# Nanobody recognition of a DUF6894 family protein

A surface that mixes charged and greasy side chains poses a problem for a binder, which must cover the hydrocarbon without stranding polar groups away from water. The site studied here, on a DUF6894 family protein from Hyphomicrobiales, offered such a mixture across strands, helices and loops. The binder was a nanobody of 120 residues.

Target sequence: MSRYFFNMVDGISISDPEGREFAGDLDGLRVEAIKDARQLISDAARSGSDISDRRFEICDEQGRLVLIVNFTEALDPEPQRPAVAAVHRR

Starting nanobody: QVQLQESGGGLVQAGGSLRLSCAASGSIFDIYSWGWYRQAPGKQRELVAHSREGEGTYYADSVKGRFTISRDNAKNTVYLQMNSLKPEDTAVYYCNAKLIDDSGFVSDYWGQGTQVTVSS

All structures and outcomes were computed, with each mutation's effect inferred from a predicted complex rather than measured. Each candidate was compared with its parent, the best design up to that point. Residues are numbered sequentially along each chain, without an antibody numbering scheme.

## R52->Y/G104->R/F105->N

With R52->Y/G104->R/F105->N, the nanobody was predicted to bind far more weakly than the parent. In the parent, R52 in CDR2 formed a salt bridge with target E57. In CDR3, G104 made a backbone hydrogen bond with target I68, and F105 rested against target L26, D27 and L67. The candidate could not be placed reliably, and no single mutation could be blamed.

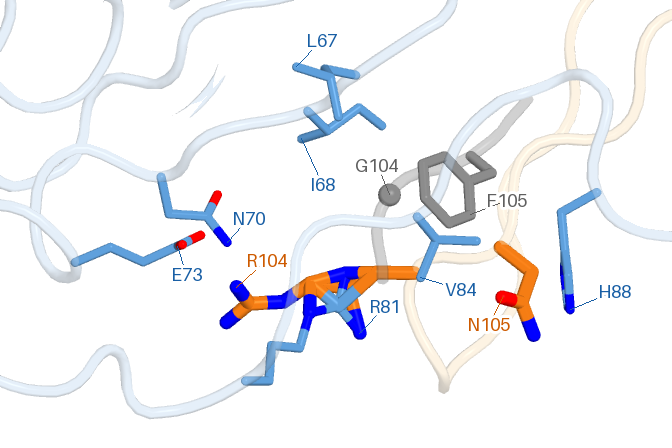
G104->R and F105->N near target L67, I68, N70 and E73, with old side chains in gray, new ones in orange and target residues in blue. The close-ups each come from a single predicted structure, whose polar contacts are dashed; the text goes by what most predictions agree on, which may be fewer bonds.

## Y32->D/I100->S/S103->L

Our model suggested that Y32->D/I100->S/S103->L greatly hindered recognition. Y32 in CDR1 had hydrogen-bonded to target R55 and E57 while lying against them and against L65 and I68. In CDR3, I100 had also contacted I68, and S103 had made a backbone hydrogen bond to target R30. No dependable complex emerged, possibly because the small polar replacements at 32 and 100 withdrew nonpolar cover.

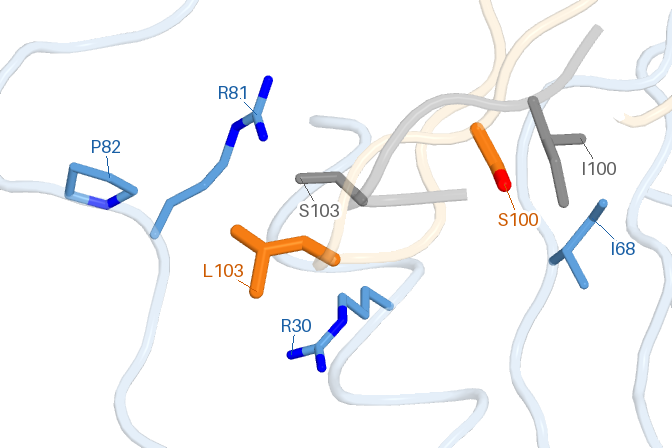
S103->L and I100->S with target R30, I68, R81 and P82.

## Y32->N

Y32->N left predicted affinity far lower than before, and the binding geometry uncertain. Asparagine can form hydrogen bonds, but it probably lacked the reach and broad face with which tyrosine met both the target's charged R55 and E57 and its nonpolar L65 and I68.

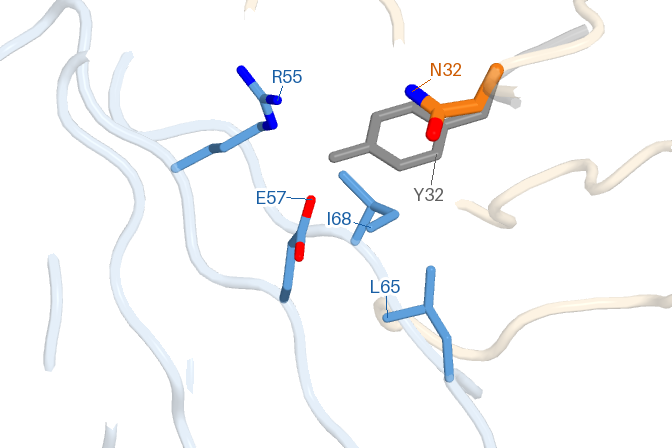
Y32->N, laid onto the parent's pose, with target R55, E57, L65 and I68.

## R52->S/S103->R/G104->F

Under R52->S/S103->R/G104->F, modelled binding was far worse, with no trustworthy pose. Serine could not supply the charge that had paired with target E57. The other mutations put bulky side chains where the loop backbone had bonded to target R30 and I68, so several causes were plausible.

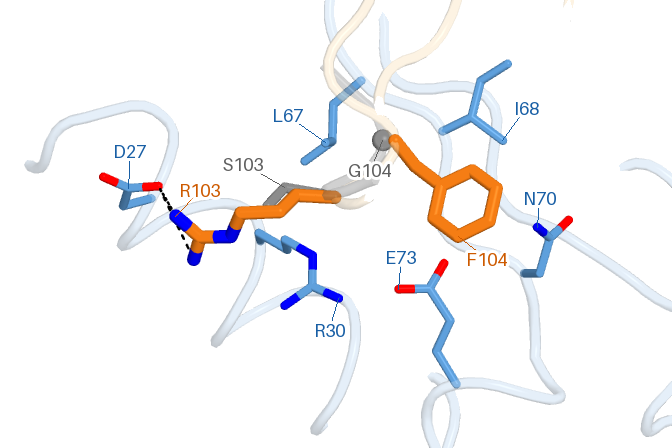
G104->F and S103->R with target D27, R30, L67 and I68.

## Y32->F/S103->T

Y32->F/S103->T weakened predicted binding and left the pose unsettled. Phenylalanine kept the ring but lacked the hydroxyl for hydrogen bonding to target R55 and E57. That was a likely cost, although threonine's branching, beside the backbone bond to target R30, may have contributed.

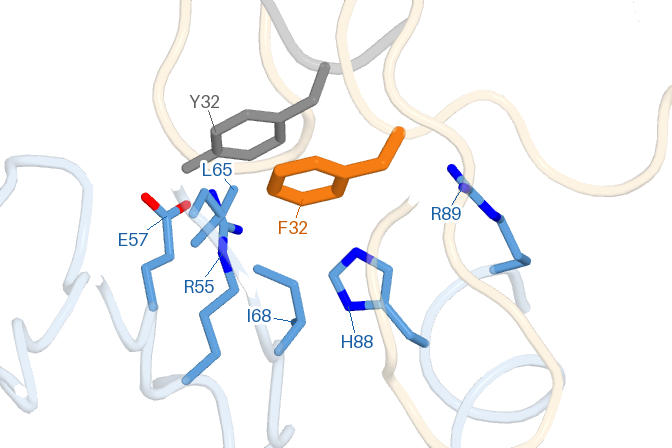
Y32->F with target R55, E57, L65 and I68.

## F105->V/V106->Y

The F105->V/V106->Y candidate was expected to bind far more weakly than the parent. V106 had lain along target L65, V66 and L67, pairing its backbone with V66, while F105 reached L26, D27 and L67. No reliable placement survived the exchange of a large and a small residue, which hinted that the position of the bulk mattered.

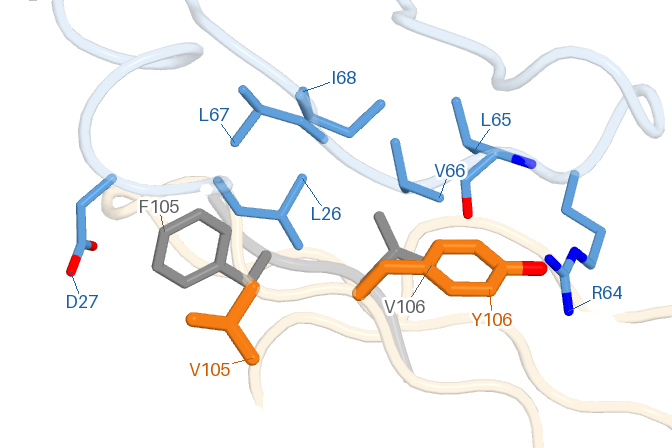
V106->Y and F105->V, laid onto the parent's pose, with target L26, D27, L65, V66 and L67.

## Y32->K

Our model suggested that Y32->K severely hindered recognition, and it found no convincing complex. Lysine might in principle have paired with target E57, but it would also have brought positive charge near target R55. Like asparagine, it offered no ring to cover L65 and I68.

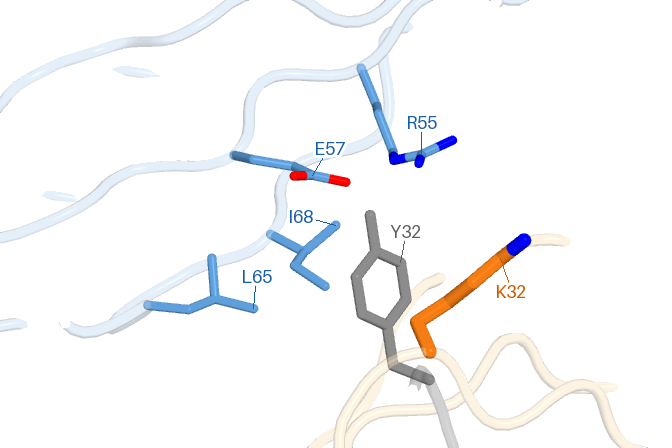
Y32->K with target R55, E57, L65 and I68.

## G104->Y

G104->Y left computed affinity far lower than before, with the pose in doubt. The parent's bond to target I68 used only backbone atoms, which tyrosine also has. The loss therefore suggested that the loop needed glycine's small size or its freedom to adopt unusual backbone angles.

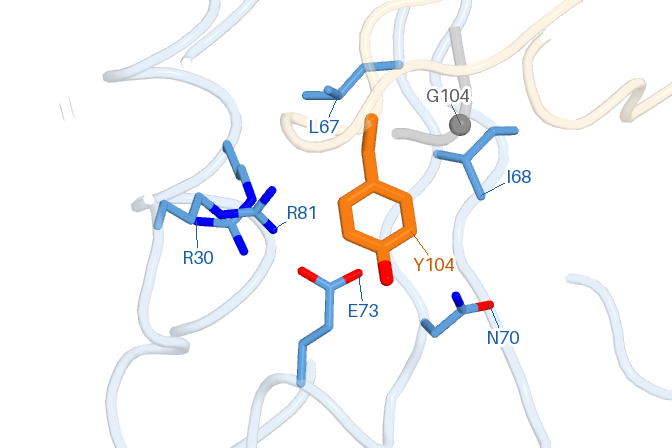
G104->Y with target L67, I68, N70 and E73.

## S103->A/G104->L

Under S103->A/G104->L, predicted binding was far worse, and the candidate had no well-defined position. Both original residues had bonded through their backbones, to target R30 and I68 respectively. Loss of glycine was again the natural suspect, though alanine's share was not separated.

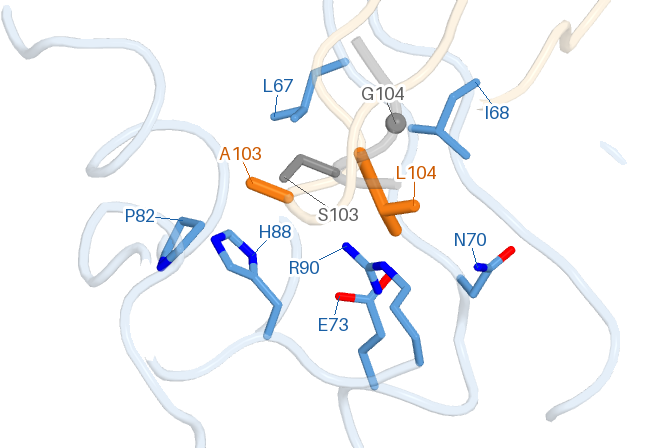
G104->L and S103->A with target L67, I68, N70 and E73.

## F29->T/G56->S/S103->L

F29->T/G56->S/S103->L improved predicted binding, and the candidate became the parent. L103 kept the backbone hydrogen bond to target R30 and added side-chain contact with R30 and R89, while the binder's F105 also settled against R30. Leucine plausibly suited the hydrocarbon stems of these arginines. Positions 29 in CDR1 and 56 in CDR2 made no persistent target contact before or after, but indirect contributions could not be excluded.

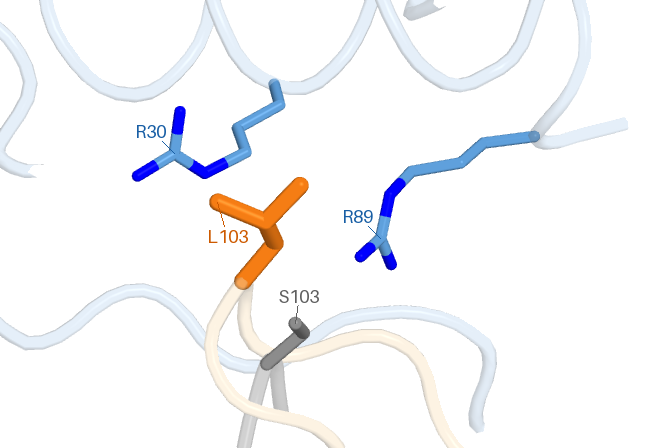
S103->L with target R30 and R89.

## E55->L/I100->L

With E55->L/I100->L, the nanobody was predicted to bind more strongly than the parent, and both mutations were kept. Binder position 55, in CDR2, gave up a salt bridge with target R55 for nonpolar contact with target V9 and I12. L100 rested against target I68, which isoleucine had only grazed in this parent. Either change could have helped. Exposed salt bridges often yield little, since water competes for both charges.

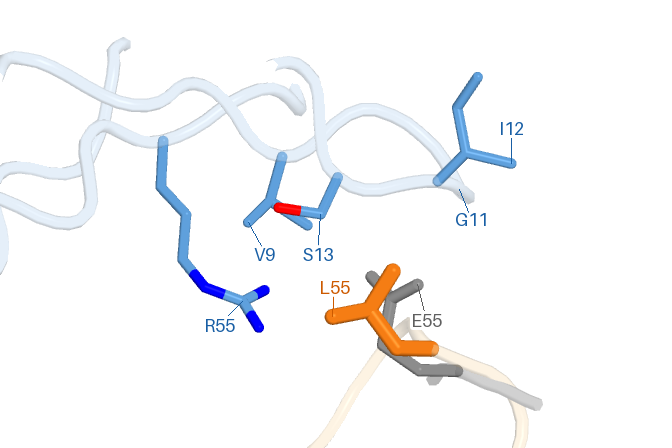
E55->L with target V9, G11, I12, S13 and R55.

## D102->S/S107->D

Our model suggested that D102->S/S107->D scarcely affected recognition, so the parent was retained. Neither CDR3 position had held a lasting target contact. S102 now met target V84 and the binder's L55 reached target S13, while D107 remained unengaged. The added contacts brought no evident net benefit.

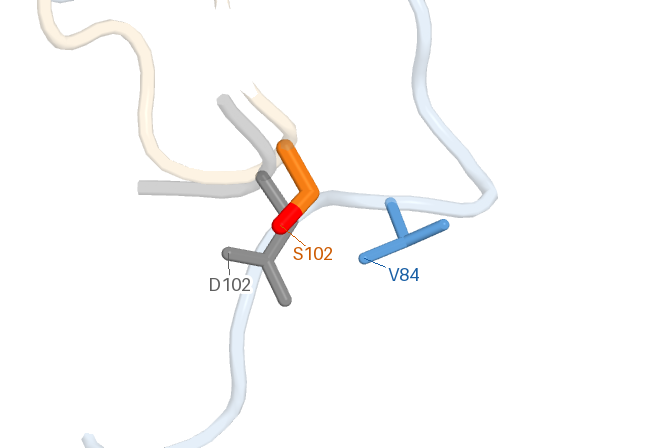
D102->S with target V84.

## L55->V

L55->V left predicted affinity higher than before, and valine was carried forward. The shorter side chain kept the contact with target V9 but lost that with I12, so the contacts alone did not explain the gain. A compact, branched residue may have fitted more easily or steadied CDR2.

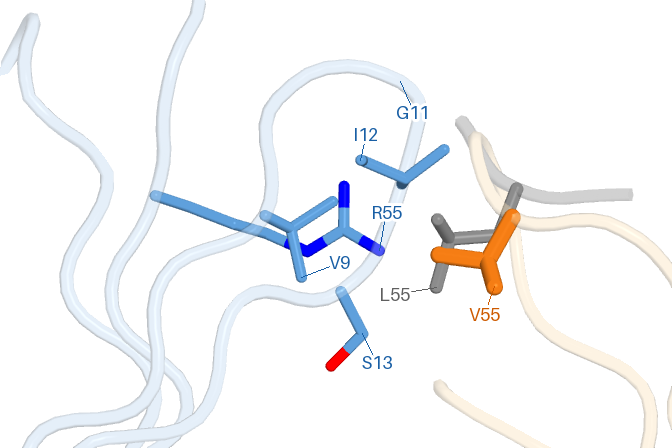
L55->V with target V9, G11, I12, S13 and R55.

## L100->D/G104->Y/F105->Y

Under L100->D/G104->Y/F105->Y, modelled binding was far worse, and no credible pose remained. Aspartate put a charge where leucine had covered target I68, and tyrosine added a hydroxyl to the ring that had met target L26, R30 and L67. Since G104->Y alone had been very damaging earlier, these other changes could not be judged.

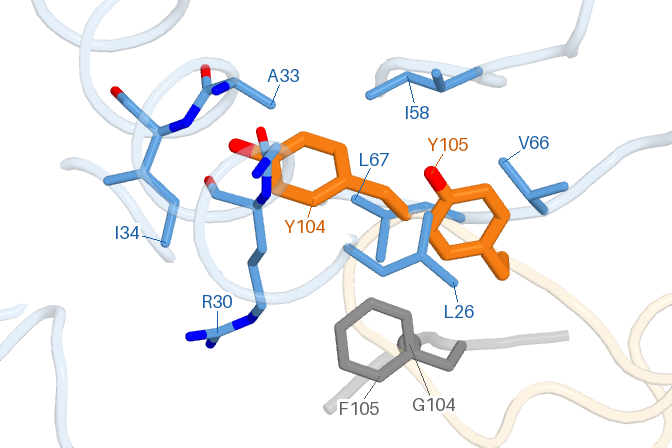
F105->Y and G104->Y, laid onto the parent's pose, with target L26, R30, V66 and L67.

## G54->M/K98->M/G104->Y

G54->M/K98->M/G104->Y sharply weakened predicted binding. In CDR2, G54 had skimmed target V9, G11 and I12, and M54 only brushed G11 and R55. In CDR3, M98 preserved lysine's contact with target L65. Y104 kept the backbone bond to target I68 and added contact with I68, N70 and E73. These contacts did not account for the loss, although strain from replacing G104 would fit the earlier results.

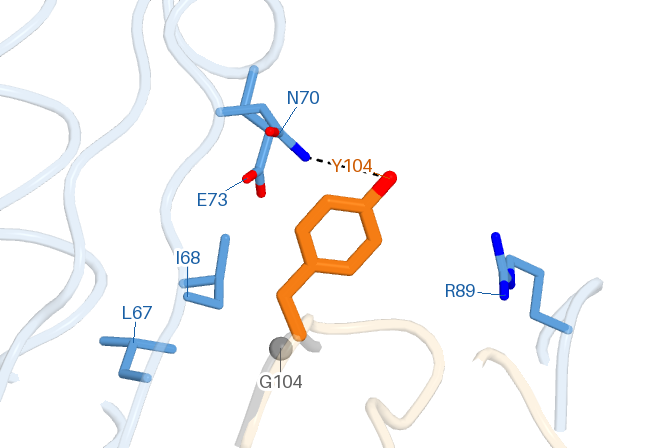
G104->Y with target L67, I68, N70 and E73.

## R52->Y

The R52->Y candidate was expected to bind far more weakly than the parent. Arginine had lain against target E57 and formed a salt bridge with it, despite the nearby like charge of target R55. Tyrosine made only glancing contact with either, and the binder's V55 lost its hold on target V9. The charge pair thus appeared to help position CDR2.

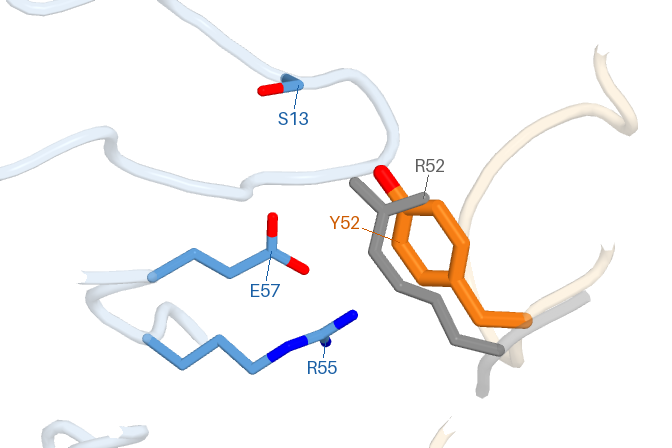
R52->Y with target S13, R55 and E57.

## D102->Y/L103->V

Our model suggested that D102->Y/L103->V hindered recognition. Y102, like the aspartate before it, found no stable partner. V103 kept the backbone bond and side-chain contact with target R30 but lost the contact that leucine made with target P82 in this parent. Shorter reach was a possible cause, though the mutations were not tested separately.

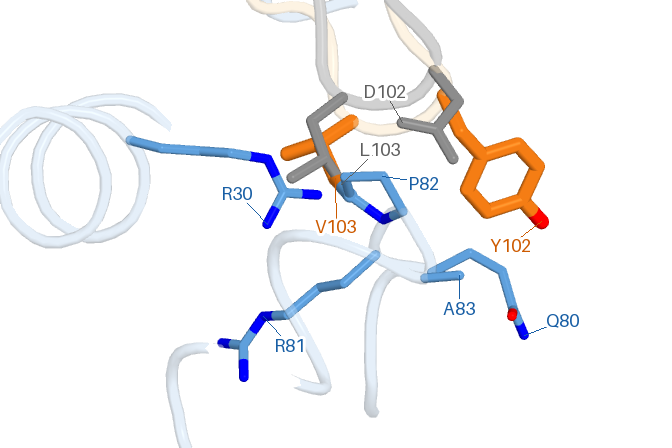
L103->V and D102->Y with target R30, R81 and P82.

## L103->D/V106->R

L103->D/V106->R left computed affinity far lower than before, with no reliable complex. Both mutations charged positions that had made nonpolar contacts, 103 with target R30 and P82, and 106 with target L65, V66 and L67. Any attraction between aspartate and R30 apparently failed to offset the disruption.

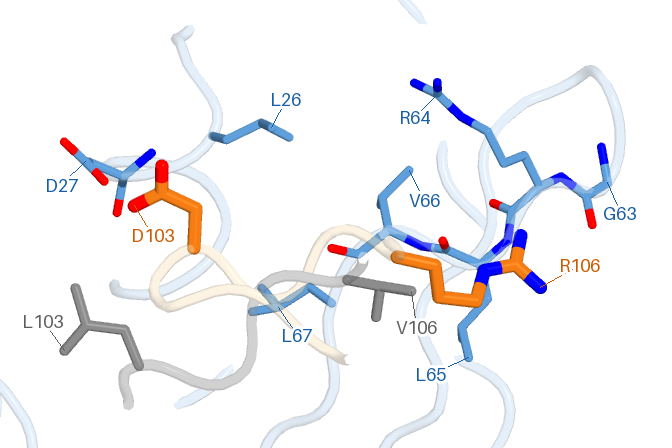
V106->R and L103->D, laid onto the parent's pose, with target L26, D27, L65, V66 and L67.

## L100->I/D102->E/L103->F

Under L100->I/D102->E/L103->F, predicted binding was essentially unaffected, and the parent stayed. I100 only grazed target I68, E102 made no lasting contact, and F103 kept its interactions with target R30 but not P82. Elsewhere, the binder's D101 gained a salt bridge with target R89, and F105 reached target D27 and R89. Gains and losses may have cancelled.

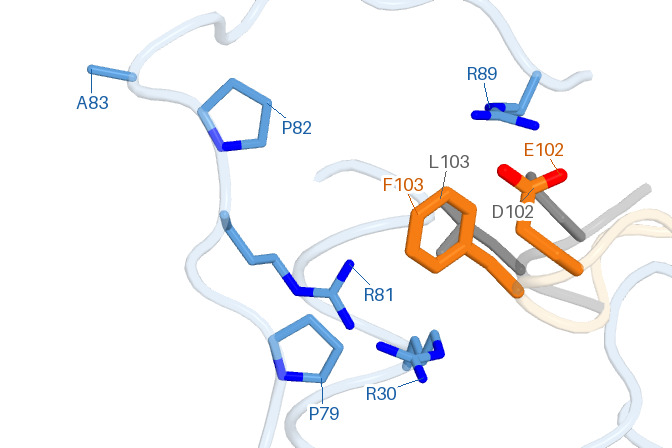
L103->F and D102->E with target R30, P82 and R89.

## The final design and the needs of the site

The best design was the one produced by L55->V. Relative to the start it carried F29->T/E55->V/G56->S/I100->L/S103->L, and it was predicted to bind far better, with a confidently modelled interface.

Final nanobody: QVQLQESGGGLVQAGGSLRLSCAASGSITDIYSWGWYRQAPGKQRELVAHSREGVSTYYADSVKGRFTISRDNAKNTVYLQMNSLKPEDTAVYYCNAKLLDDLGFVSDYWGQGTQVTVSS

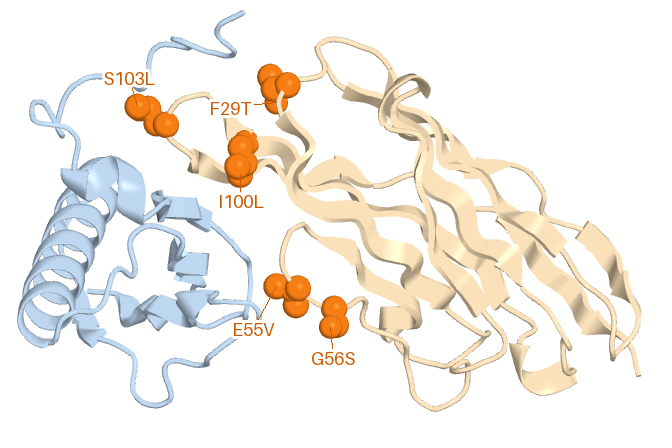
The whole final complex, with the target in pale blue, the binder in pale orange and side chains that differ from the start as orange spheres.

The predictions favored keeping the binder's Y32, whose ring and hydroxyl together served target R55, E57, L65 and I68, and R52, whose positive charge met target E57. They also favored glycine at 104, where CDR3 paired its backbone with target I68, the same strand that V106 engaged at V66. Each of these positions, 32, 52 and 104, suffered heavily from a single substitution. F105 and V106 supplied nonpolar cover for target L26 and L65 to L67, though they were changed only in combinations.

Around this core, the predictions favored moderate hydrophobic side chains: valine over leucine at binder position 55, beside target V9, and, less certainly, leucine at 100 against I68 and at 103 against R30 and P82. They argued against removing the tyrosine at 32 or the charge at 52, adding bulk at 104 and, on the evidence of combined mutations, placing charges at 100, 103 or 106.